# Shaping a minibinder for a DUF433 protein

The target is a DUF433 domain-containing protein from Nostocaceae: MKGTSMKVVELVTSIHAYGWSPEELHFQYPHLSMSQIYSALAYYWEHKEEIDTDMQRRFEYAEKLRLEAGESPLAQRLRAEST

The starting minibinder has 94 residues: SRLVRLARRLIPIMRPALLRQVREAAAELGLPPGREERAIRKAEADFAIFAAELLDFAAPVEAKEQLSESDLHIANGLRFKQFSDRILERIRNQ

Modelled complex:
């Protein structure tokens, strides 16, 4: 009945990545109440090991895909221009 | 291209977050304005490369249906965290 686990993971990822406070999360996700945000954070801490493991697994899979794709041609050009 | 648009939407979020952290690190270290300015310019140049890689990643994974929107959101966020940590480590070690 609490929001979806996908919402919890999105909020937690945003905190890890951008250092957002609950108030900043509310600003960025204005459709969520402060109560919903704090409930999602409480859910995260209750299930922390499971959620962290899932996030890491998804990240590792994406990193595998990125390495298989190779370096971006645009990134190569930008590096050359910055030297 | 839905995943590319999602990735593109993150760039204006990520850039200010990076630059805020760079400015905070510069202030903590007491860097003079010239050193701080050089750190910011270098971080912006590094970010342009990071952003290009982020965008170029989204298109093929969408075409091959390899990642959901949630998967991409998680991956891009955690990758940015690694990137920003490396930038901050460089500043603190100079």
């Amino acid at each position: 009945m609490k929001g979806t686990s996908m919402k919890v993971v999105e909020l937690v990822t945003s905190i890890h990545a951008y250092g957002w406070s609950p108030e900043e999360l509310h600003f960025q996700y204005p459709h969520l109440s402060m109560s919903q945000i704090y409930s999602a954070l409480a859910y995260y801490w209750e299930h922390k090991e499971e959620i962290d493991t899932d996030m890491q697994r998804r990240f590792e899979y994406a990193e595998k895909l990125r390495l298989e794709a190779g370096e971006s041609p645009l990134a190569q050009r930008l590096r050359a221009e910055s030297t | 291209s839905r995943l590319v648009r999602l990735a593109r939407r993150l760039i204006p979020i990520m850039r200010p977050a990076l630059l805020r952290q760079v400015r905070e690190a510069a202030a903590e270290l007491g860097l003079p304005p010239g050193r701080e300015e050089r750190a910011i310019r270098k971080a912006e140049a590094d970010f342009a490369i990071f952003a290009a890689e982020l965008l170029d990643f989204a298109a093929p994974v969408e075409a091959k249906e390899q990642l959901s929107e949630s998967d991409l959101h998680i991956a891009n966020g955690l990758r940015f965290k690694q990137f920003s940590d490396r930038i901050l480590e460089r500043i603190r070690n100079q």

Nothing here was measured; all structures and effects on binding are a model's predictions.

## Along the binder's second and third helices

The first step combines Asp56Asn, Gly77Tyr and Leu78Phe, and is predicted to bind worse than the start. Asn56 loses the aspartate's hydrogen bond to target Ser72. Both new rings find contacts, but binder His73 lets go of target Thr13 and the backbone of target Glu10, which may reflect crowding along the third helix.

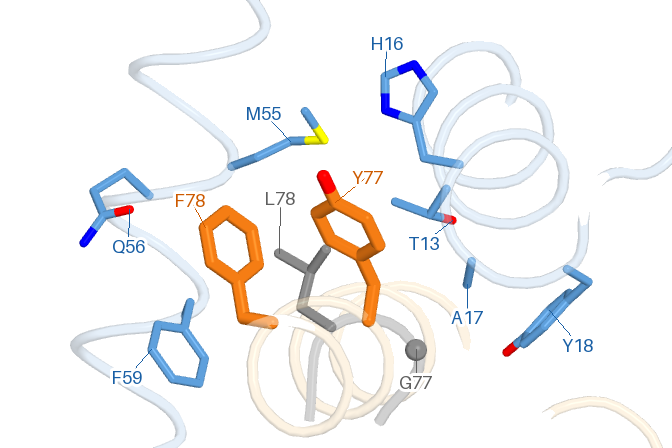
Leu78Phe and Gly77Tyr near target Thr13, His16, Met55 and Phe59, with old side chains gray, new ones orange and target residues blue. In every panel, a dashed line is a polar contact in that particular model; the text goes by what most predictions agree on, which may be fewer bonds.

Gln21Asn with Glu53Val leaves predicted binding about the same, so the start remains the current lead. Binder Gln21 was only grazing the target. Valine keeps the contact with target Ala75 and gives up a salt bridge to target Arg79, but also removes a negative charge beside target Glu71. Those effects may cancel.

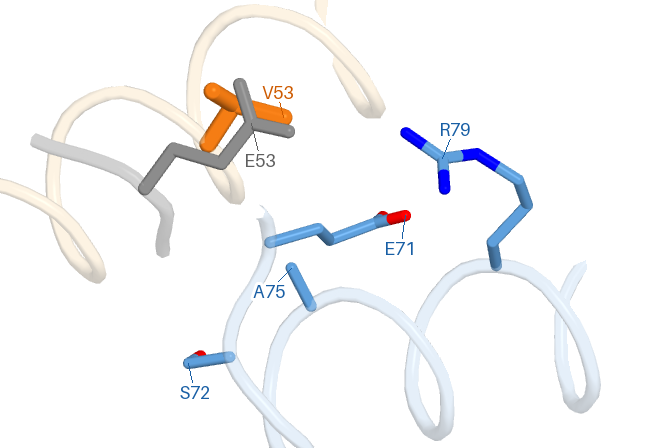
Glu53Val beside target Glu71, Ala75 and Arg79.

Paired instead with Gln66Met, Glu53Val gives a design the model finds less likely to bind. Methionine touches target Leu65 just as glutamine did, while binder Ile49 and Ala52 lose some of their contacts. Comparison with the previous step casts suspicion on Met66, though its own contacts offer no explanation.

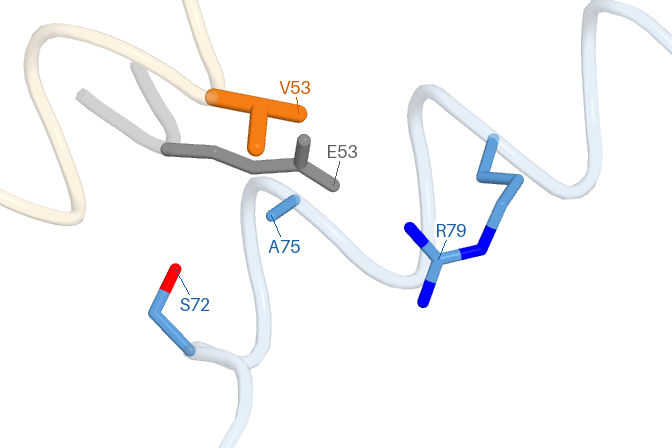
Glu53Val with target Ser72, Ala75 and Arg79.

Next come Ala52Val, Phe57Met and Val61Ala, and predicted binding worsens. Val52 extends to target Leu78, but Met57 abandons the patch of target Ala62, Leu65 and Arg66 where the phenyl ring lay, and Ala61 has no lasting contact. Uncovering that patch plausibly outweighs the gain.

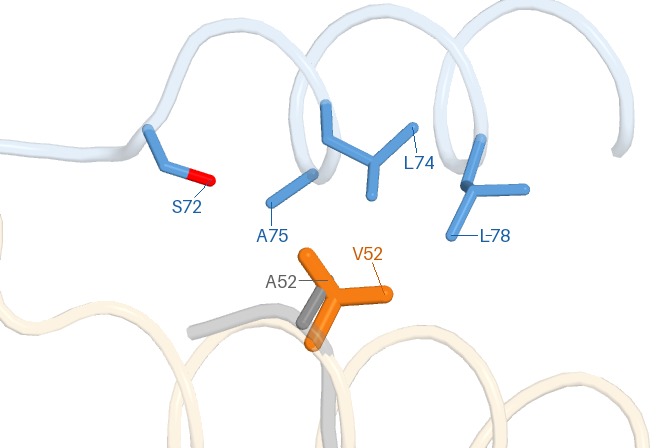
Ala52Val near target Leu74, Ala75 and Leu78.

Ile49Thr and His73Pro make binding less likely, by the model. The smaller, more polar threonine loses isoleucine's hold on target Ala75, Leu78 and Arg79. Proline drops histidine's hydrogen bond to the backbone of target Glu10 and may strain its own helix.

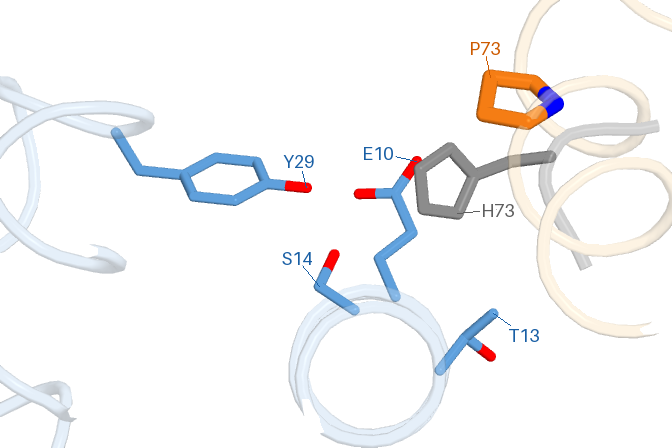
His73Pro beside target Glu10 and Thr13.

A step with Gln66Met, Leu78Ile and Lys81Leu is predicted to bind worse. Each new side chain keeps its predecessor's partners: target Leu65 for Met66, target Met55 and Phe59 for Ile78, and target His16 and Ala17 for Leu81. The contacts leave this result unexplained.

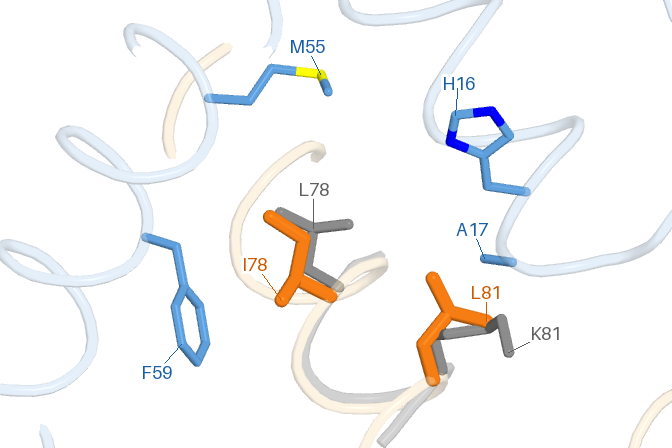
Leu78Ile and Lys81Leu with target His16, Ala17, Met55 and Phe59.

With Ala48Ile, Leu67Ser and Ala75Pro, the design is far less likely to bind, and the model cannot place it reliably on the target. Serine removes a hydrophobic side chain that rested on target Tyr61 and Leu65. Proline, which lacks the backbone hydrogen a helix needs, may distort the binder opposite target Phe59 and Ala62. Both explanations are tentative.

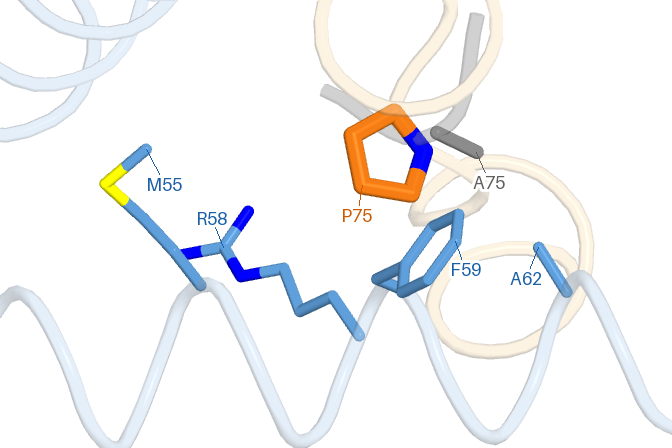
Ala75Pro, laid onto the earlier design's pose, near target Phe59 and Ala62.

Asp56Tyr, Pro60Val and Ala75His together are predicted to bind better, and this design becomes the current lead. Tyr56 trades a hydrogen bond for broader contact along target Glu71, Ser72 and Pro73. Val60 reaches target Ala69, where proline had no stable partner. His75 fills out a site that alanine only brushed, meeting target Phe59, Ala62 and Arg66 and hydrogen bonding to target Glu63. Better coverage probably helps, though the credit cannot be divided.

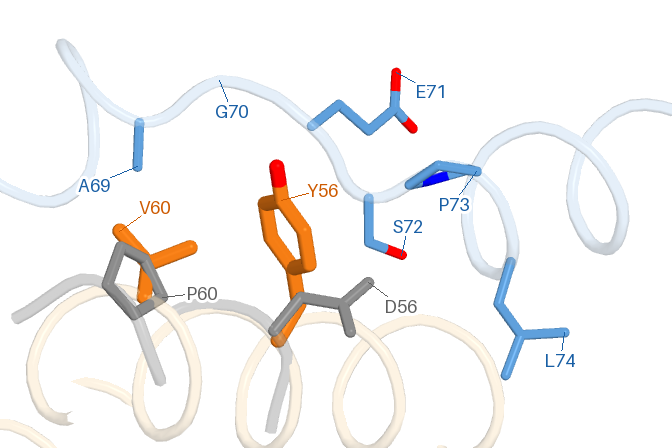
Asp56Tyr and Pro60Val along the target stretch from Ala69 to Leu74.

## Around the target's Met6 to Trp20

Leu10Trp, Leu67Trp and Ser70Trp lower the modelled chance of binding relative to the current lead. Trp10 settles against target Tyr18 and Trp20, but Trp67 loses leucine's contact with target Tyr61. Trp70 gains contacts around target Met6 while surrendering serine's hydrogen bond to target Arg58. So much bulk may be hard to seat without displacing neighbors.

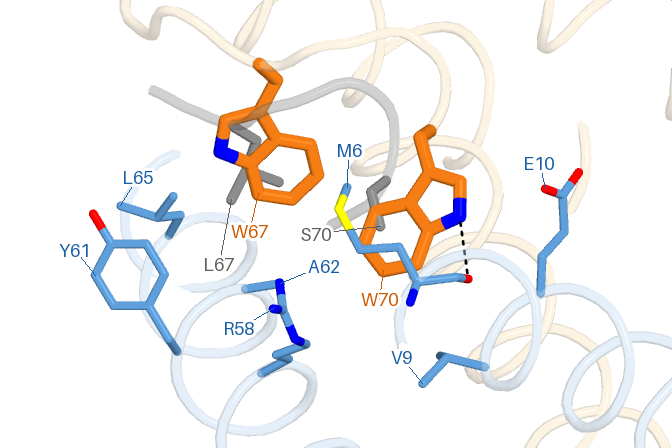
Ser70Trp and Leu67Trp among target Met6, Arg58, Tyr61 and Leu65.

After Ile13Trp and Arg79Asp, predicted binding is worse. Isoleucine touched both Tyr18 and Trp20 of the target, whereas tryptophan keeps only the latter. Aspartate might seem a natural partner for target Arg66, yet it loses that contact, perhaps because it is too short.

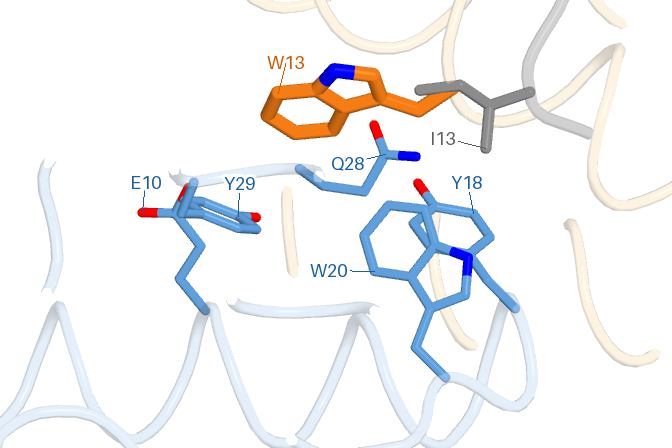
Ile13Trp beside target Tyr18 and Trp20.

Ala17Lys and Gly77Ala make binding more likely, by the model, and both join the current lead. Lysine lies against target Ala17 and Tyr18, where the previous lead's alanine made no lasting contact. The methyl group of Ala77 turns a glancing approach into packing with target Thr13 and Tyr18, and alanine generally steadies a helix better than glycine. Elsewhere, binder Ser70 switches its hydrogen bond from target Arg58 to target Glu10.

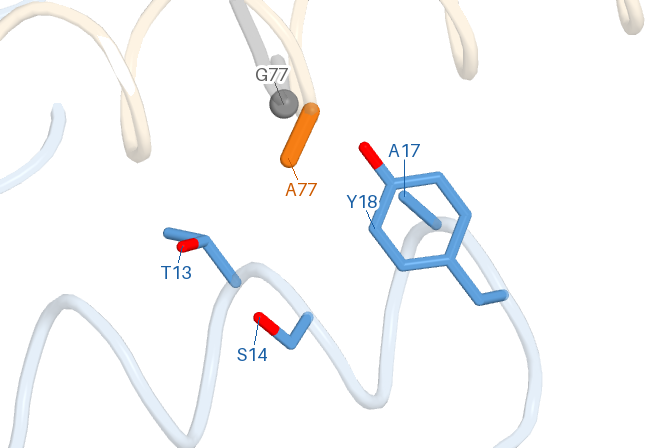
Gly77Ala near target Thr13, Ala17 and Tyr18.

The combination of Ile13Arg, Lys17His and Ala48Leu is predicted to bind worse. Arg13 hydrogen bonds to target Gln28 but leaves target Tyr18, while His17 bonds to that tyrosine's backbone but leaves target Ala17. Leu48 makes firmer contact with target Leu78. The gains apparently fail to repay the packing lost here and along the binder's third helix.

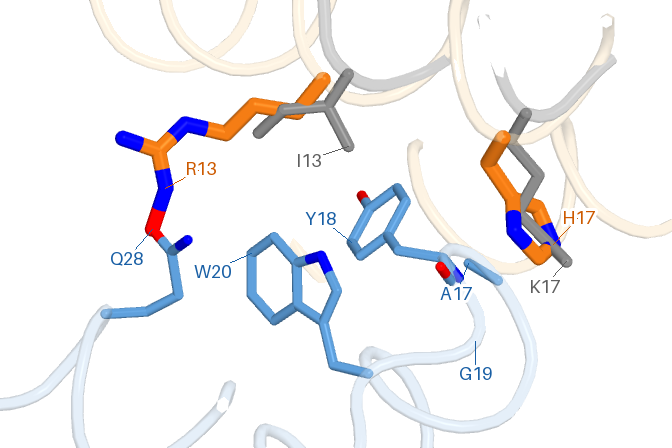
Lys17His and Ile13Arg with target Ala17, Tyr18, Trp20 and Gln28.

## The patch at target Thr13, Met55 and Phe59

His73Ser with Leu78Met improves predicted binding, and the current lead takes on both. Serine keeps histidine's contact with target Glu10, and methionine keeps leucine's with target Thr13, Met55 and Phe59. The gains appear nearby, where binder Asp71 meets target Met6 and binder Arg79 meets target Phe59. A smaller residue and a more flexible one may let the helix settle more comfortably.

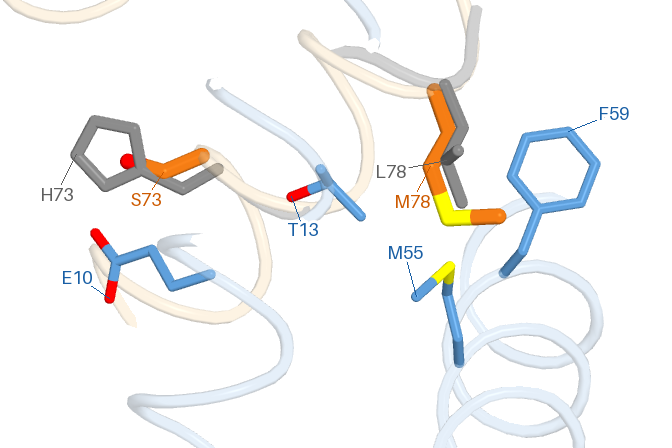
Leu78Met and His73Ser against target Glu10, Thr13, Met55 and Phe59.

Ile74Trp and Lys81Arg yield a design predicted to bind far worse. Tryptophan leaves isoleucine's place on target Val9 and Glu10 for target Thr13, His16, Met55 and Phe59. Binder Ser70 and Asp71 come away from target Met6, and Arg81 retains little of lysine's contact with target His16 and Ala17. The large ring may be levering the helix out of position.

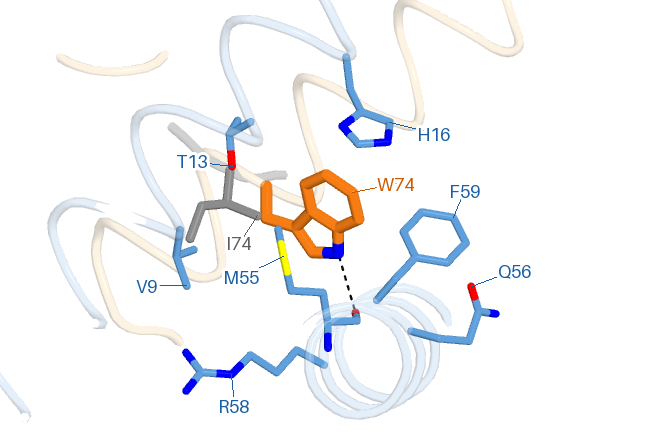
Ile74Trp among target Val9, Thr13, His16, Met55 and Phe59.

Given Met14Trp, Tyr56Arg and Met78Trp, the model finds binding far less likely. Trp14 exchanges packing against target Tyr18 for a hydrogen bond to the backbone of target Ala17. Arg56 merely skims target Ser72, and of methionine's partners Trp78 keeps only target Phe59. Losing packing in several regions at once could explain the size of the drop.

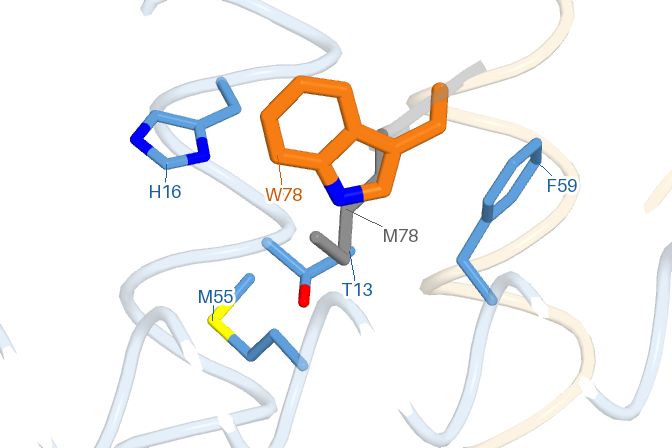
Met78Trp near target Thr13, Met55 and Phe59.

## Between target Glu71 and Arg79

Glu53Ser and Arg79Met leave the modelled chance of binding essentially unchanged, and neither is kept. Serine gives up the salt bridge to target Arg79 and a hydrogen bond to the backbone of target Ser72, but avoids the like charge of target Glu71. Met79 preserves contact with target Phe59 and Arg66, suggesting that reach matters more than charge there.

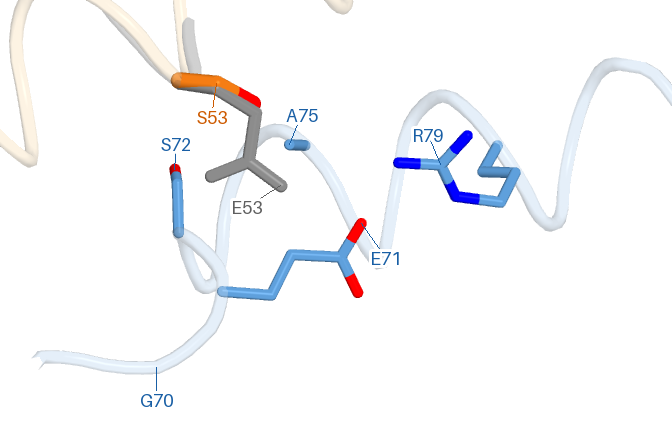
Glu53Ser beside target Glu71, Ser72, Ala75 and Arg79.

With Ala52Leu, Glu53Arg and Val60Met, predicted binding is far worse. Leu52 and Met60 add bulk without finding new partners. Arg53 reverses the charge pattern, pairing with target Glu71 while sitting near the positive target Arg79, and loses contact with target Ser72 and Ala75. Repulsion or crowding may contribute, but the contacts do not fully explain so large a fall.

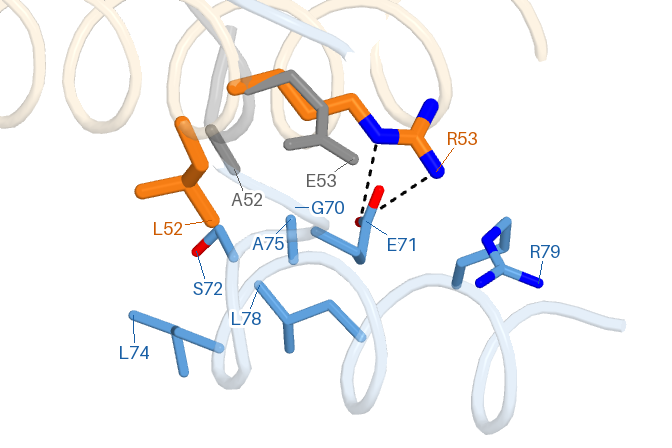
Glu53Arg and Ala52Leu with target Glu71, Leu74, Ala75 and Arg79.

## The whole interface

The best design carries Ala17Lys, Asp56Tyr, Pro60Val, His73Ser, Ala75His, Gly77Ala and Leu78Met. It is predicted to bind far better than the start, with a confidently modelled interface.

Its sequence is: SRLVRLARRLIPIMRPKLLRQVREAAAELGLPPGREERAIRKAEADFAIFAAELLYFAAVVEAKEQLSESDLSIHNAMRFKQFSDRILERIRNQ

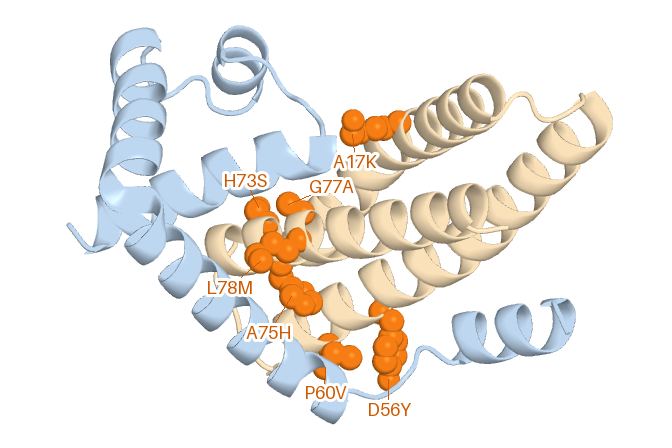
The final complex, with the target pale blue, the binder pale orange and side chains that differ from the start as orange spheres.

Because mutations arrive in groups, preferences at single positions are inferences. Around target Tyr18 and Trp20, the predictions favor nonaromatic side chains with hydrocarbon to offer: binder Leu10, Ile13, Met14 and Lys17. Along the target stretch from Leu65 to Arg79, they favor hydrophobic Ile49, Val60 and Leu67, a small Ala52, and rings at binder positions 56 and 57. Binder Glu53's salt bridge appears dispensable.

On the binder's third helix, the predictions favor small residues at 70, 73 and 77 and isoleucine at 74, facing the target helix from Met6 to Tyr18. Around target Phe59, they favor a hydrogen-bonding His75, a flexible Met78 and a long side chain at binder position 79. They argue against prolines in this helix, large aromatics at 70, 74, 77 or 78, arginine at 53 or 56, and giving up established packing on target Tyr18 for a new hydrogen bond.